# Shaping a minibinder against an SDR family oxidoreductase

A surface that mixes charged and greasy side chains asks two things of a binder: to cover the hydrocarbon, and to supply partners for any charges it takes out of water. This site on an SDR family oxidoreductase from Planctomycetota poses that problem, with an arginine-rich loop near leucines, valines and glutamates. The binding effects described here, like the structures behind them, are computed rather than measured.

Target sequence: MTKVAIVTGGSSGIGLATARKLSPDYQVVVVDLRPAEGFDTLVADVRDRARAIEIVKSLPRLDALVTCAGTSQDLWEDVLGVDLTGTYNYVCAASPVFESQKSGKIVTIASTVAIRARRRLASHAAAKAGVIGLTRAAARDLGRYGVNVNAVAPGLVEGPLAASVPAEVRQRLIDETALGRLATPEDVAAVVAFLCGDGARYVTGEVIRVDGGQLA

Starting 70-residue minibinder: SRFEKLNRDDDEGQAALYAFLKDFAKDRGLDFAPYESDDPKAAVKAIYSDLDDDDPYDLYYYYGSKAAEQ

Computed backbone of the complex, before any changes:
Amino acid sequence: MTKVAIVTGGSSGIGLATARKLSPDYQVVVVDLRPAEGFDTLVADVRDRARAIEIVKSLPRLDALVTCAGTSQDLWEDVLGVDLTGTYNYVCAASPVFESQKSGKIVTIASTVAIRARRRLASHAAAKAGVIGLTRAAARDLGRYGVNVNAVAPGLVEGPLAASVPAEVRQRLIDETALGRLATPEDVAAVVAFLCGDGARYVTGEVIRVDGGQLA
Amino acid sequence: SRFEKLNRDDDEGQAALYAFLKDFAKDRGLDFAPYESDDPKAAVKAIYSDLDDDDPYDLYYYYGSKAAEQ
């Protein structure tokens, strides 16, 4: 029987890399505002709680939920709405299914900004710190059902945005890392896939930095 | 677009980067007067020498917000 995974934000960046990494072992369902290359996408805004419930109920089973949806917008309401409320909506929609199954894996996406704050990033820091709090709370609620709930906290990740910033800014970001480079989406996806796997069966309520030593 | 020019090290790229940094300063309420110049390359160099540890992150997210408006 093929395992089923939901990846929100699965059409780009970390989400797409995660969908690709999981696809050998899972039937991956992408939830995004736009279609994912190579995957069937259920087009939805993660802020729509009723839609999240509908999507989860439409599946014959759910083995993993990965909540990668996020926004680069600099508006408090948008960042909290997408990054935090959107994560909450899917965790809440999925929880009854995982409880009934007595099995499941949840991986959320936080950020190093939630752990070491930066000036003028209050909305991102608040939303991503809220994701950490939500992750820990869900781990306590769902652990009795054999469900693991963890977050990854990436540093800055390669993508169109990172490629487009001024070269000197990019170098300053790289210089903060011990590994001397920005993360790729695949670096993050590998850790997410580990947390979805049997090897992580005793890991729950944890926040794993994937930051190349940025915060070391 | 002007964002594509930001990584160029020629005169056109440096002028675009100077304009971008000026917009950033205005939007953040930062004093740009010390960097006002007819020589964009020199101004950009001075700005970068003055950045603190948090400024690259703020610029990264600022760029993302402005690119999303396109």

Each variant is compared with the parent sequence, meaning the best design up to that point.

## Pro56→Phe

The binder's Pro56, in helix 4, rests against target Arg172 and Leu173. With phenylalanine here, the variant ranks better and becomes the parent sequence. The ring keeps Arg172 and exchanges Leu173 for Val169. It probably offers the valine and the arginine's hydrocarbon stem a broader surface than proline does.

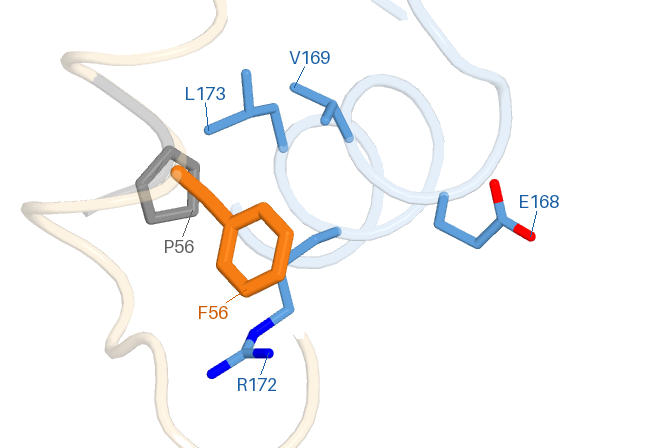
Pro56→Phe beside target Val169, Arg172 and Leu173, with the old side chain gray, the new one orange and target residues blue. The close-ups each come from a single predicted structure, whose polar contacts are dashed; the description keeps to bonds found in a majority of the models.

## Ala68→Glu

Farther along binder helix 4, Ala68 has no lasting contact with the target. Glutamate is predicted to be tolerated, without a gain, and is not kept. It hydrogen-bonds to target Ser72 and Gln73, but such bonds may merely replace those made with water.

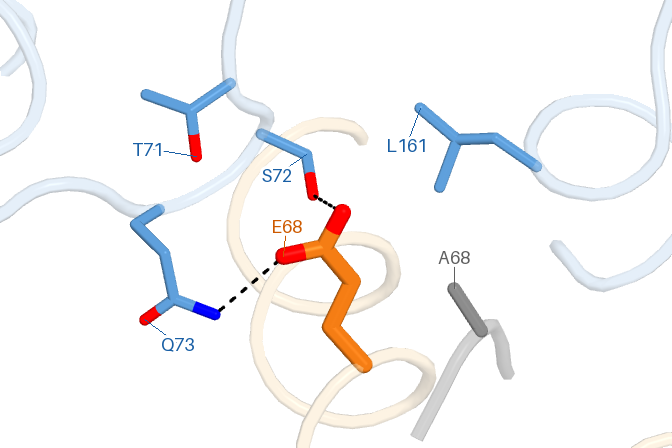
Ala68→Glu with target Thr71, Ser72, Gln73 and Leu161.

## Tyr60→Glu and Tyr61→Trp

In the same helix, Tyr60 lies against target Leu156, Ala162, Val165, Leu173 and Leu182, while Tyr61 meets Leu121 and His124. The double variant ranks about level, so both tyrosines stay. Glu60 gives up Ala162 and Leu182, whereas Trp61 adds target Ser72. A loss and a gain might cancel, or neither substitution may matter much.

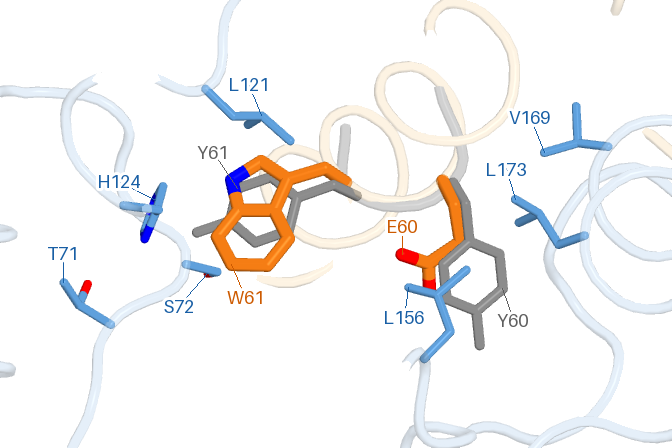
Tyr60→Glu and Tyr61→Trp among target Ser72, Leu121, His124, Leu156 and Leu173.

## Gly64→Thr

Binder Gly64, also in helix 4, makes no steady target contact. The modelled interface improves with threonine, which is carried forward. Thr64 only grazes target Leu161 and Val165, while binder Asp53 regains a backbone hydrogen bond to target Arg118. A little extra cover for the hydrophobic patch may help, though such light contact is an incomplete explanation.

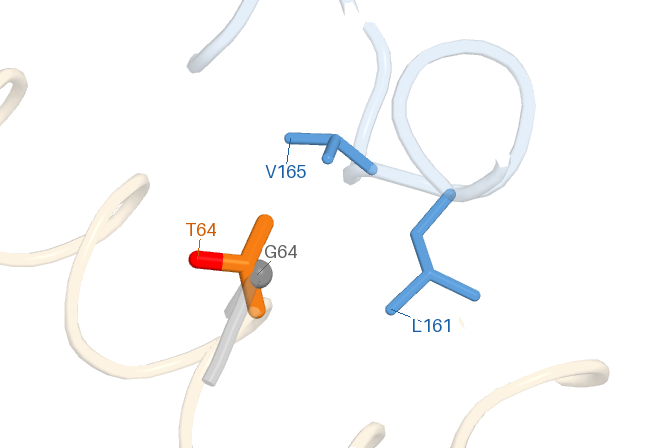
Gly64→Thr near target Leu161 and Val165.

## Asn7→Trp

From a binder loop, Asn7 hydrogen-bonds to the backbone of target Ser164, Val165 and Ala167 and touches Pro166. The tryptophan variant underperforms in silico and is set aside. Trp7 simply leans on Ser164. In this setting, the indole apparently fails to make up for the bonds that the small amide provides.

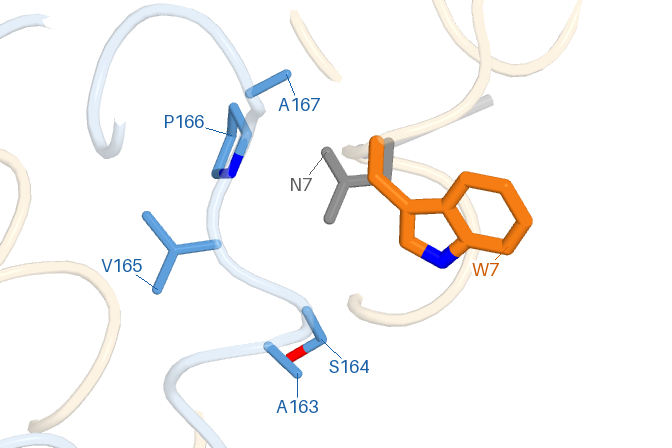
Asn7→Trp beside the target stretch from Ala163 to Ala167.

## Tyr48→Phe

Tyr48, in binder helix 3, sits against target Glu168 and Val169. Predicted binding is much weaker with phenylalanine, so tyrosine remains. The ring now meets target Val165 and Pro166, suggesting a shifted pose. The hydroxyl may suit the charged neighbourhood of Glu168, but it makes no steady hydrogen bond in the parent sequence, leaving the size of the loss unexplained.

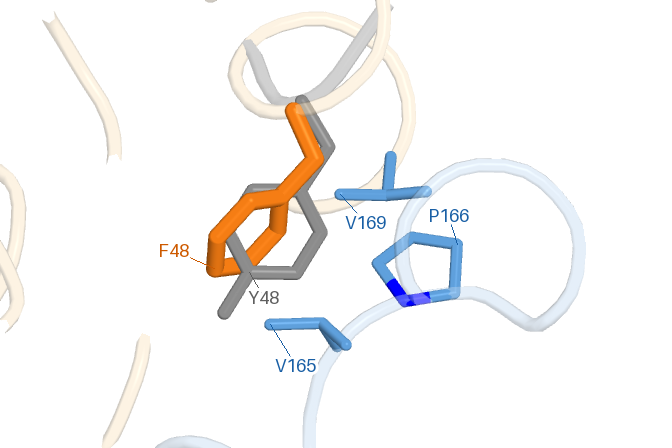
Tyr48→Phe near target Val165, Pro166 and Val169, with the old binder laid onto the new pose.

## Asp54→Glu and Asp55→Glu

Early in binder helix 4, Asp54 forms salt bridges with target Arg118 and Arg119 and hydrogen-bonds to the Arg119 backbone. Its neighbour Asp55 pairs with Arg119 and Arg120. Lengthening both is predicted to be severely damaging, and the aspartates stay. The binder can no longer be placed reliably on the target. Since charge is unchanged, carboxylate position probably matters, although this variant cannot separate the two substitutions.

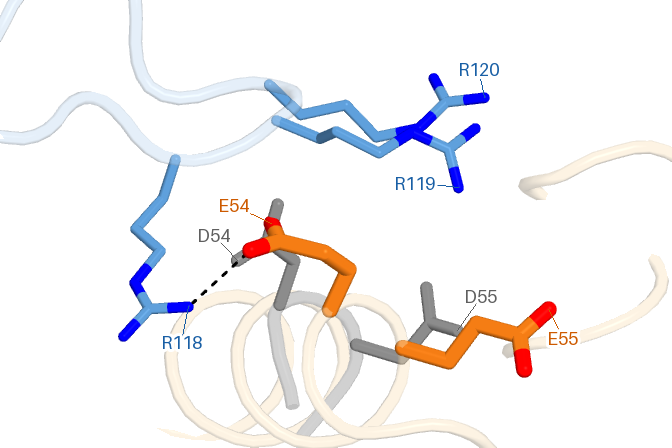
Asp54→Glu and Asp55→Glu with target Arg118, Arg119 and Arg120.

## Leu17→Arg

Leu17, in binder helix 2, touches target Pro166. Arginine ranks better and joins the parent sequence. It keeps the proline contact, as its long hydrocarbon stem allows, and forms no salt bridge here. Elsewhere, binder Phe3 reaches target Ser164 and binder Tyr60 hydrogen-bonds to target Glu158, while some other contacts lapse. The benefit may therefore come indirectly, from a small resettling of the binder.

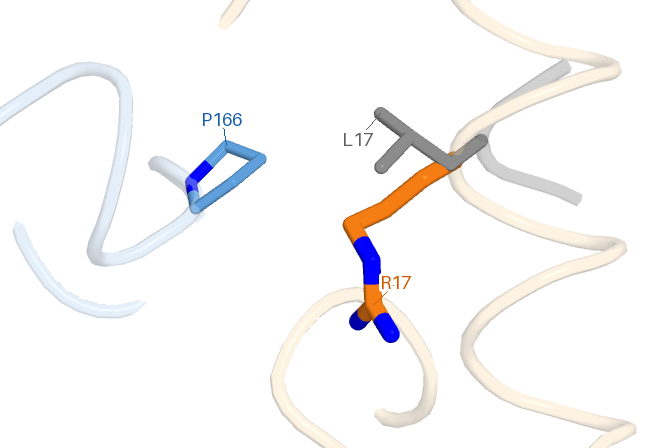
Leu17→Arg beside target Pro166.

## Asn7→Trp and Gln14→Trp

Binder Asn7 now hydrogen-bonds to the backbone of target Ala163, Val165 and Ala167 and still touches Pro166. Gln14, in binder helix 2, has no regular target partner. Together the tryptophans outperform the parent sequence in silico, and both are kept.

Trp7 lies against Pro166 and hydrogen-bonds to the target's Ser164 backbone. Trp14 only brushes target Glu168, but that glutamate gains a salt bridge from binder Arg17 and a hydrogen bond from binder Tyr48. Since Trp7 alone ranked worse earlier, its effect seems to depend on its surroundings, which now include Trp14 and Arg17.

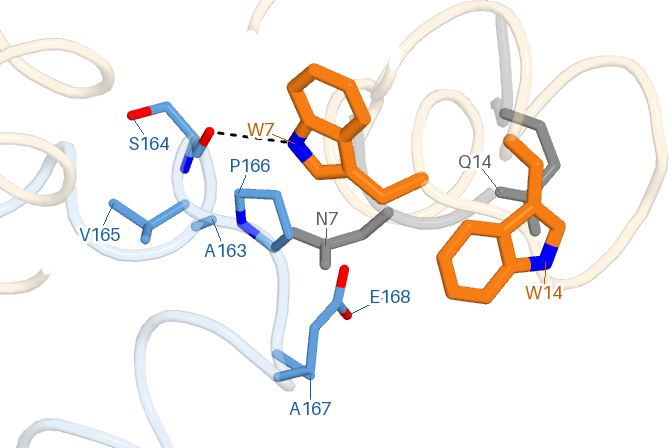
Asn7→Trp and Gln14→Trp along the target stretch from Ala163 to Glu168.

## Phe56→Tyr

Binder Phe56 covers target Val169 and Arg172. Adding a hydroxyl leaves predicted binding essentially unchanged, and phenylalanine stays. Tyr56 also reaches target Leu173, while binder Leu51 loses its backbone hydrogen bond to Arg172. The shared aromatic ring is probably what counts.

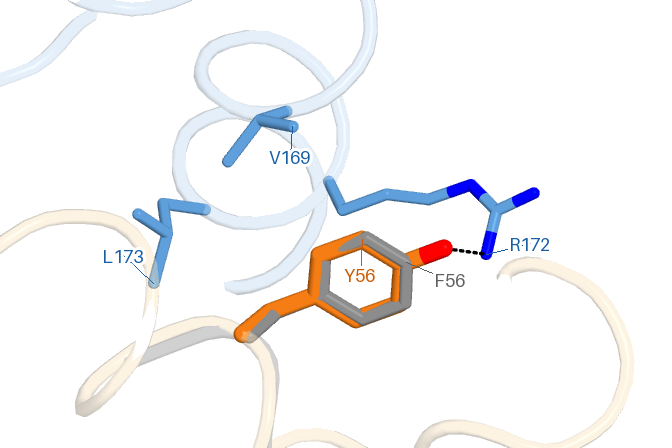
Phe56→Tyr with target Val169, Arg172 and Leu173.

## Asp55→Glu and Tyr57→Ile

In binder helix 4, Asp55 bridges target Arg119 and Arg120, and Tyr57 nestles among target Val113, Arg118, Leu121, Leu156 and Leu173. The modelled interface deteriorates sharply, and the pair is dropped. Glu55 holds only Arg119, while Ile57 retains just Arg118 and Leu173. Poorer charge pairing and a less well filled hydrophobic pocket could both contribute.

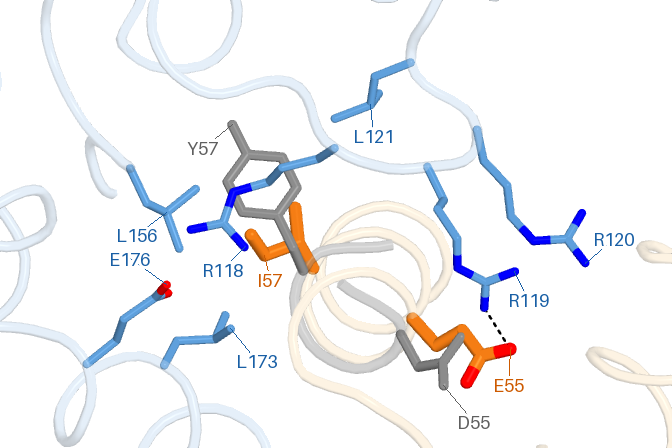
Asp55→Glu and Tyr57→Ile with target Arg118, Arg119, Arg120, Leu121, Leu156 and Leu173.

## Asp55→Glu

Here binder Asp55, the partner of target Arg119 and Arg120, changes alone. The variant ranks worse and is not kept. Glu55 again misses Arg120, and binder Asp58 loses its salt bridge to that arginine too. The extra methylene seems to disturb the charge network. Because the preceding pair fared much worse, Tyr57→Ile probably added damage of its own.

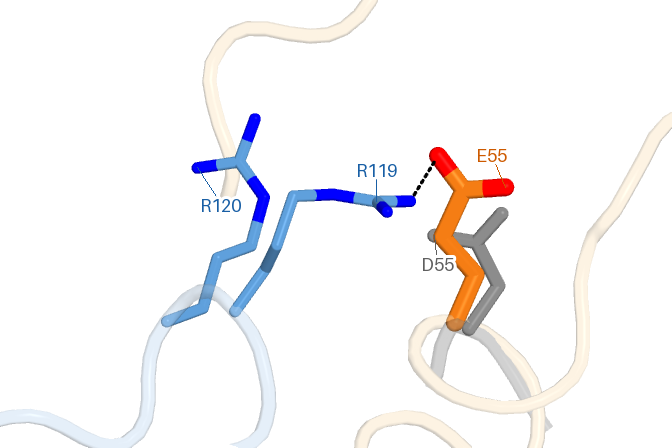
Asp55→Glu facing target Arg119 and Arg120.

## Asp54→Trp and Thr64→Met

Binder Asp54 grips target Arg118 and Arg119, while Thr64, later in helix 4, contacts target Leu161. Predicted binding is far weaker after this double substitution, so the parent sequence stands. Trp54 forfeits the salt bridges and merely skims target Arg120, whereas Met64 spreads over Leu161, Ala162 and Val165. Losing the carboxylate is the likelier cause, though neither substitution is tested alone.

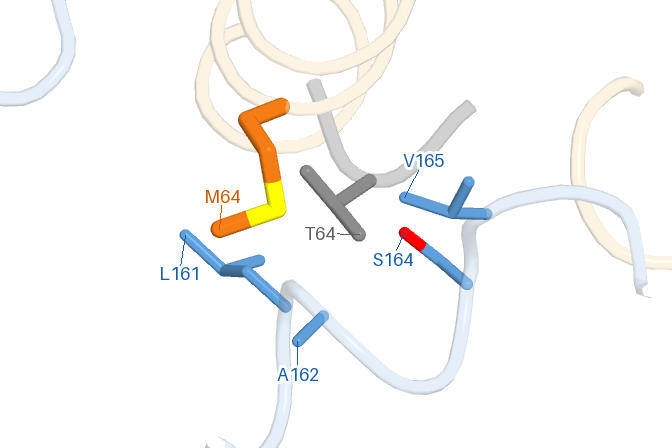
Thr64→Met beside target Leu161, Ala162, Ser164 and Val165.

## Glu4→Val

Glu4, in binder helix 1, makes only glancing contact with target Ala163. Valine is predicted to be neutral and is not adopted. Its contact is equally faint, suggesting that this position is too peripheral for the change in chemistry to matter.

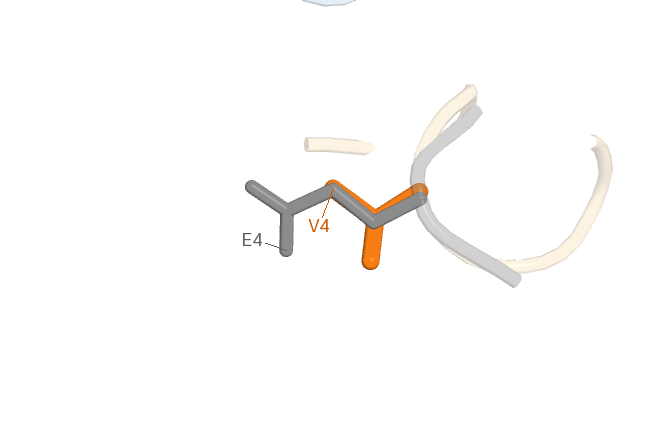
Glu4→Val, with no target residue close enough to be drawn.

## Trp14→Val

Binder Trp14 lightly touches target Glu168. With valine in its place, the variant ranks far worse, and tryptophan is retained. Val14 has no steady target contact. Binder Arg17 and Tyr48 also lose their polar bonds to Glu168, and binder Trp7 loses its bond to the target's Ser164 backbone. The large ring probably holds these neighbours in position, so a residue can matter despite little direct contact.

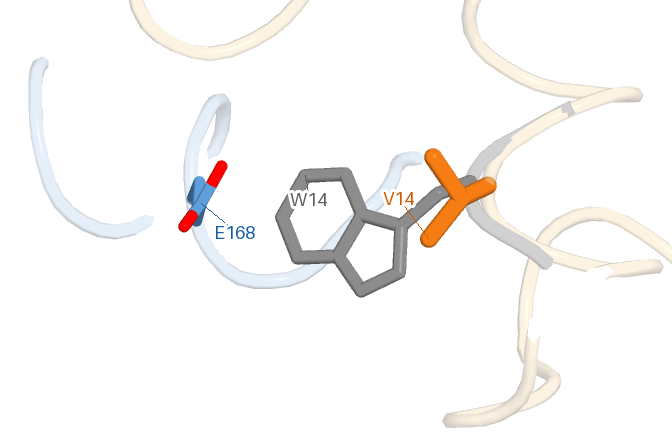
Trp14→Val near target Glu168.

## What the target wants from a binder

The best design carries Asn7→Trp, Gln14→Trp, Leu17→Arg, Pro56→Phe and Gly64→Thr. It ranks far better than the starting sequence, and its interface is predicted with confidence.

Best design: SRFEKLWRDDDEGWAARYAFLKDFAKDRGLDFAPYESDDPKAAVKAIYSDLDDDDFYDLYYYYTSKAAEQ

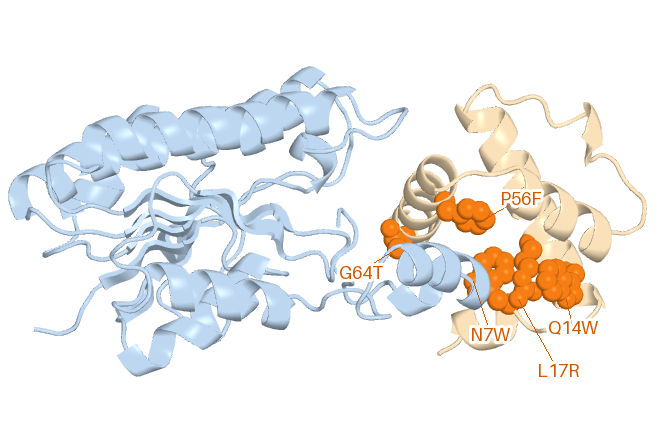
The whole final complex, with the target pale blue, the binder pale orange and side chains that differ from the start as orange spheres.

The predictions favor short acidic side chains facing target Arg118, Arg119 and Arg120, especially aspartate at binder positions 54 and 55, with Asp52 and Asp58 alongside. Next to these they favor aromatic rings: phenylalanine or tyrosine at binder position 56 over target Val169 and Arg172, and tyrosine at 57 in the pocket lined by target Val113, Leu121, Leu156 and Leu173. Threonine is preferred to glycine at binder position 64, beside target Leu161.

Along the target stretch from Ser164 to Glu168, the models favor a cooperating group. Binder Tyr48 and Arg17 pair with the glutamate, Trp7 covers target Pro166, and Trp14 appears to support them. Binder positions 4 and 68 seem more permissive.

The predictions argue against lengthening Asp55, removing the Tyr48 hydroxyl, shrinking Trp14 or introducing Trp7 without its supporting neighbours. Replacing Asp54 or Tyr57 also looks risky, although that evidence comes only from paired substitutions.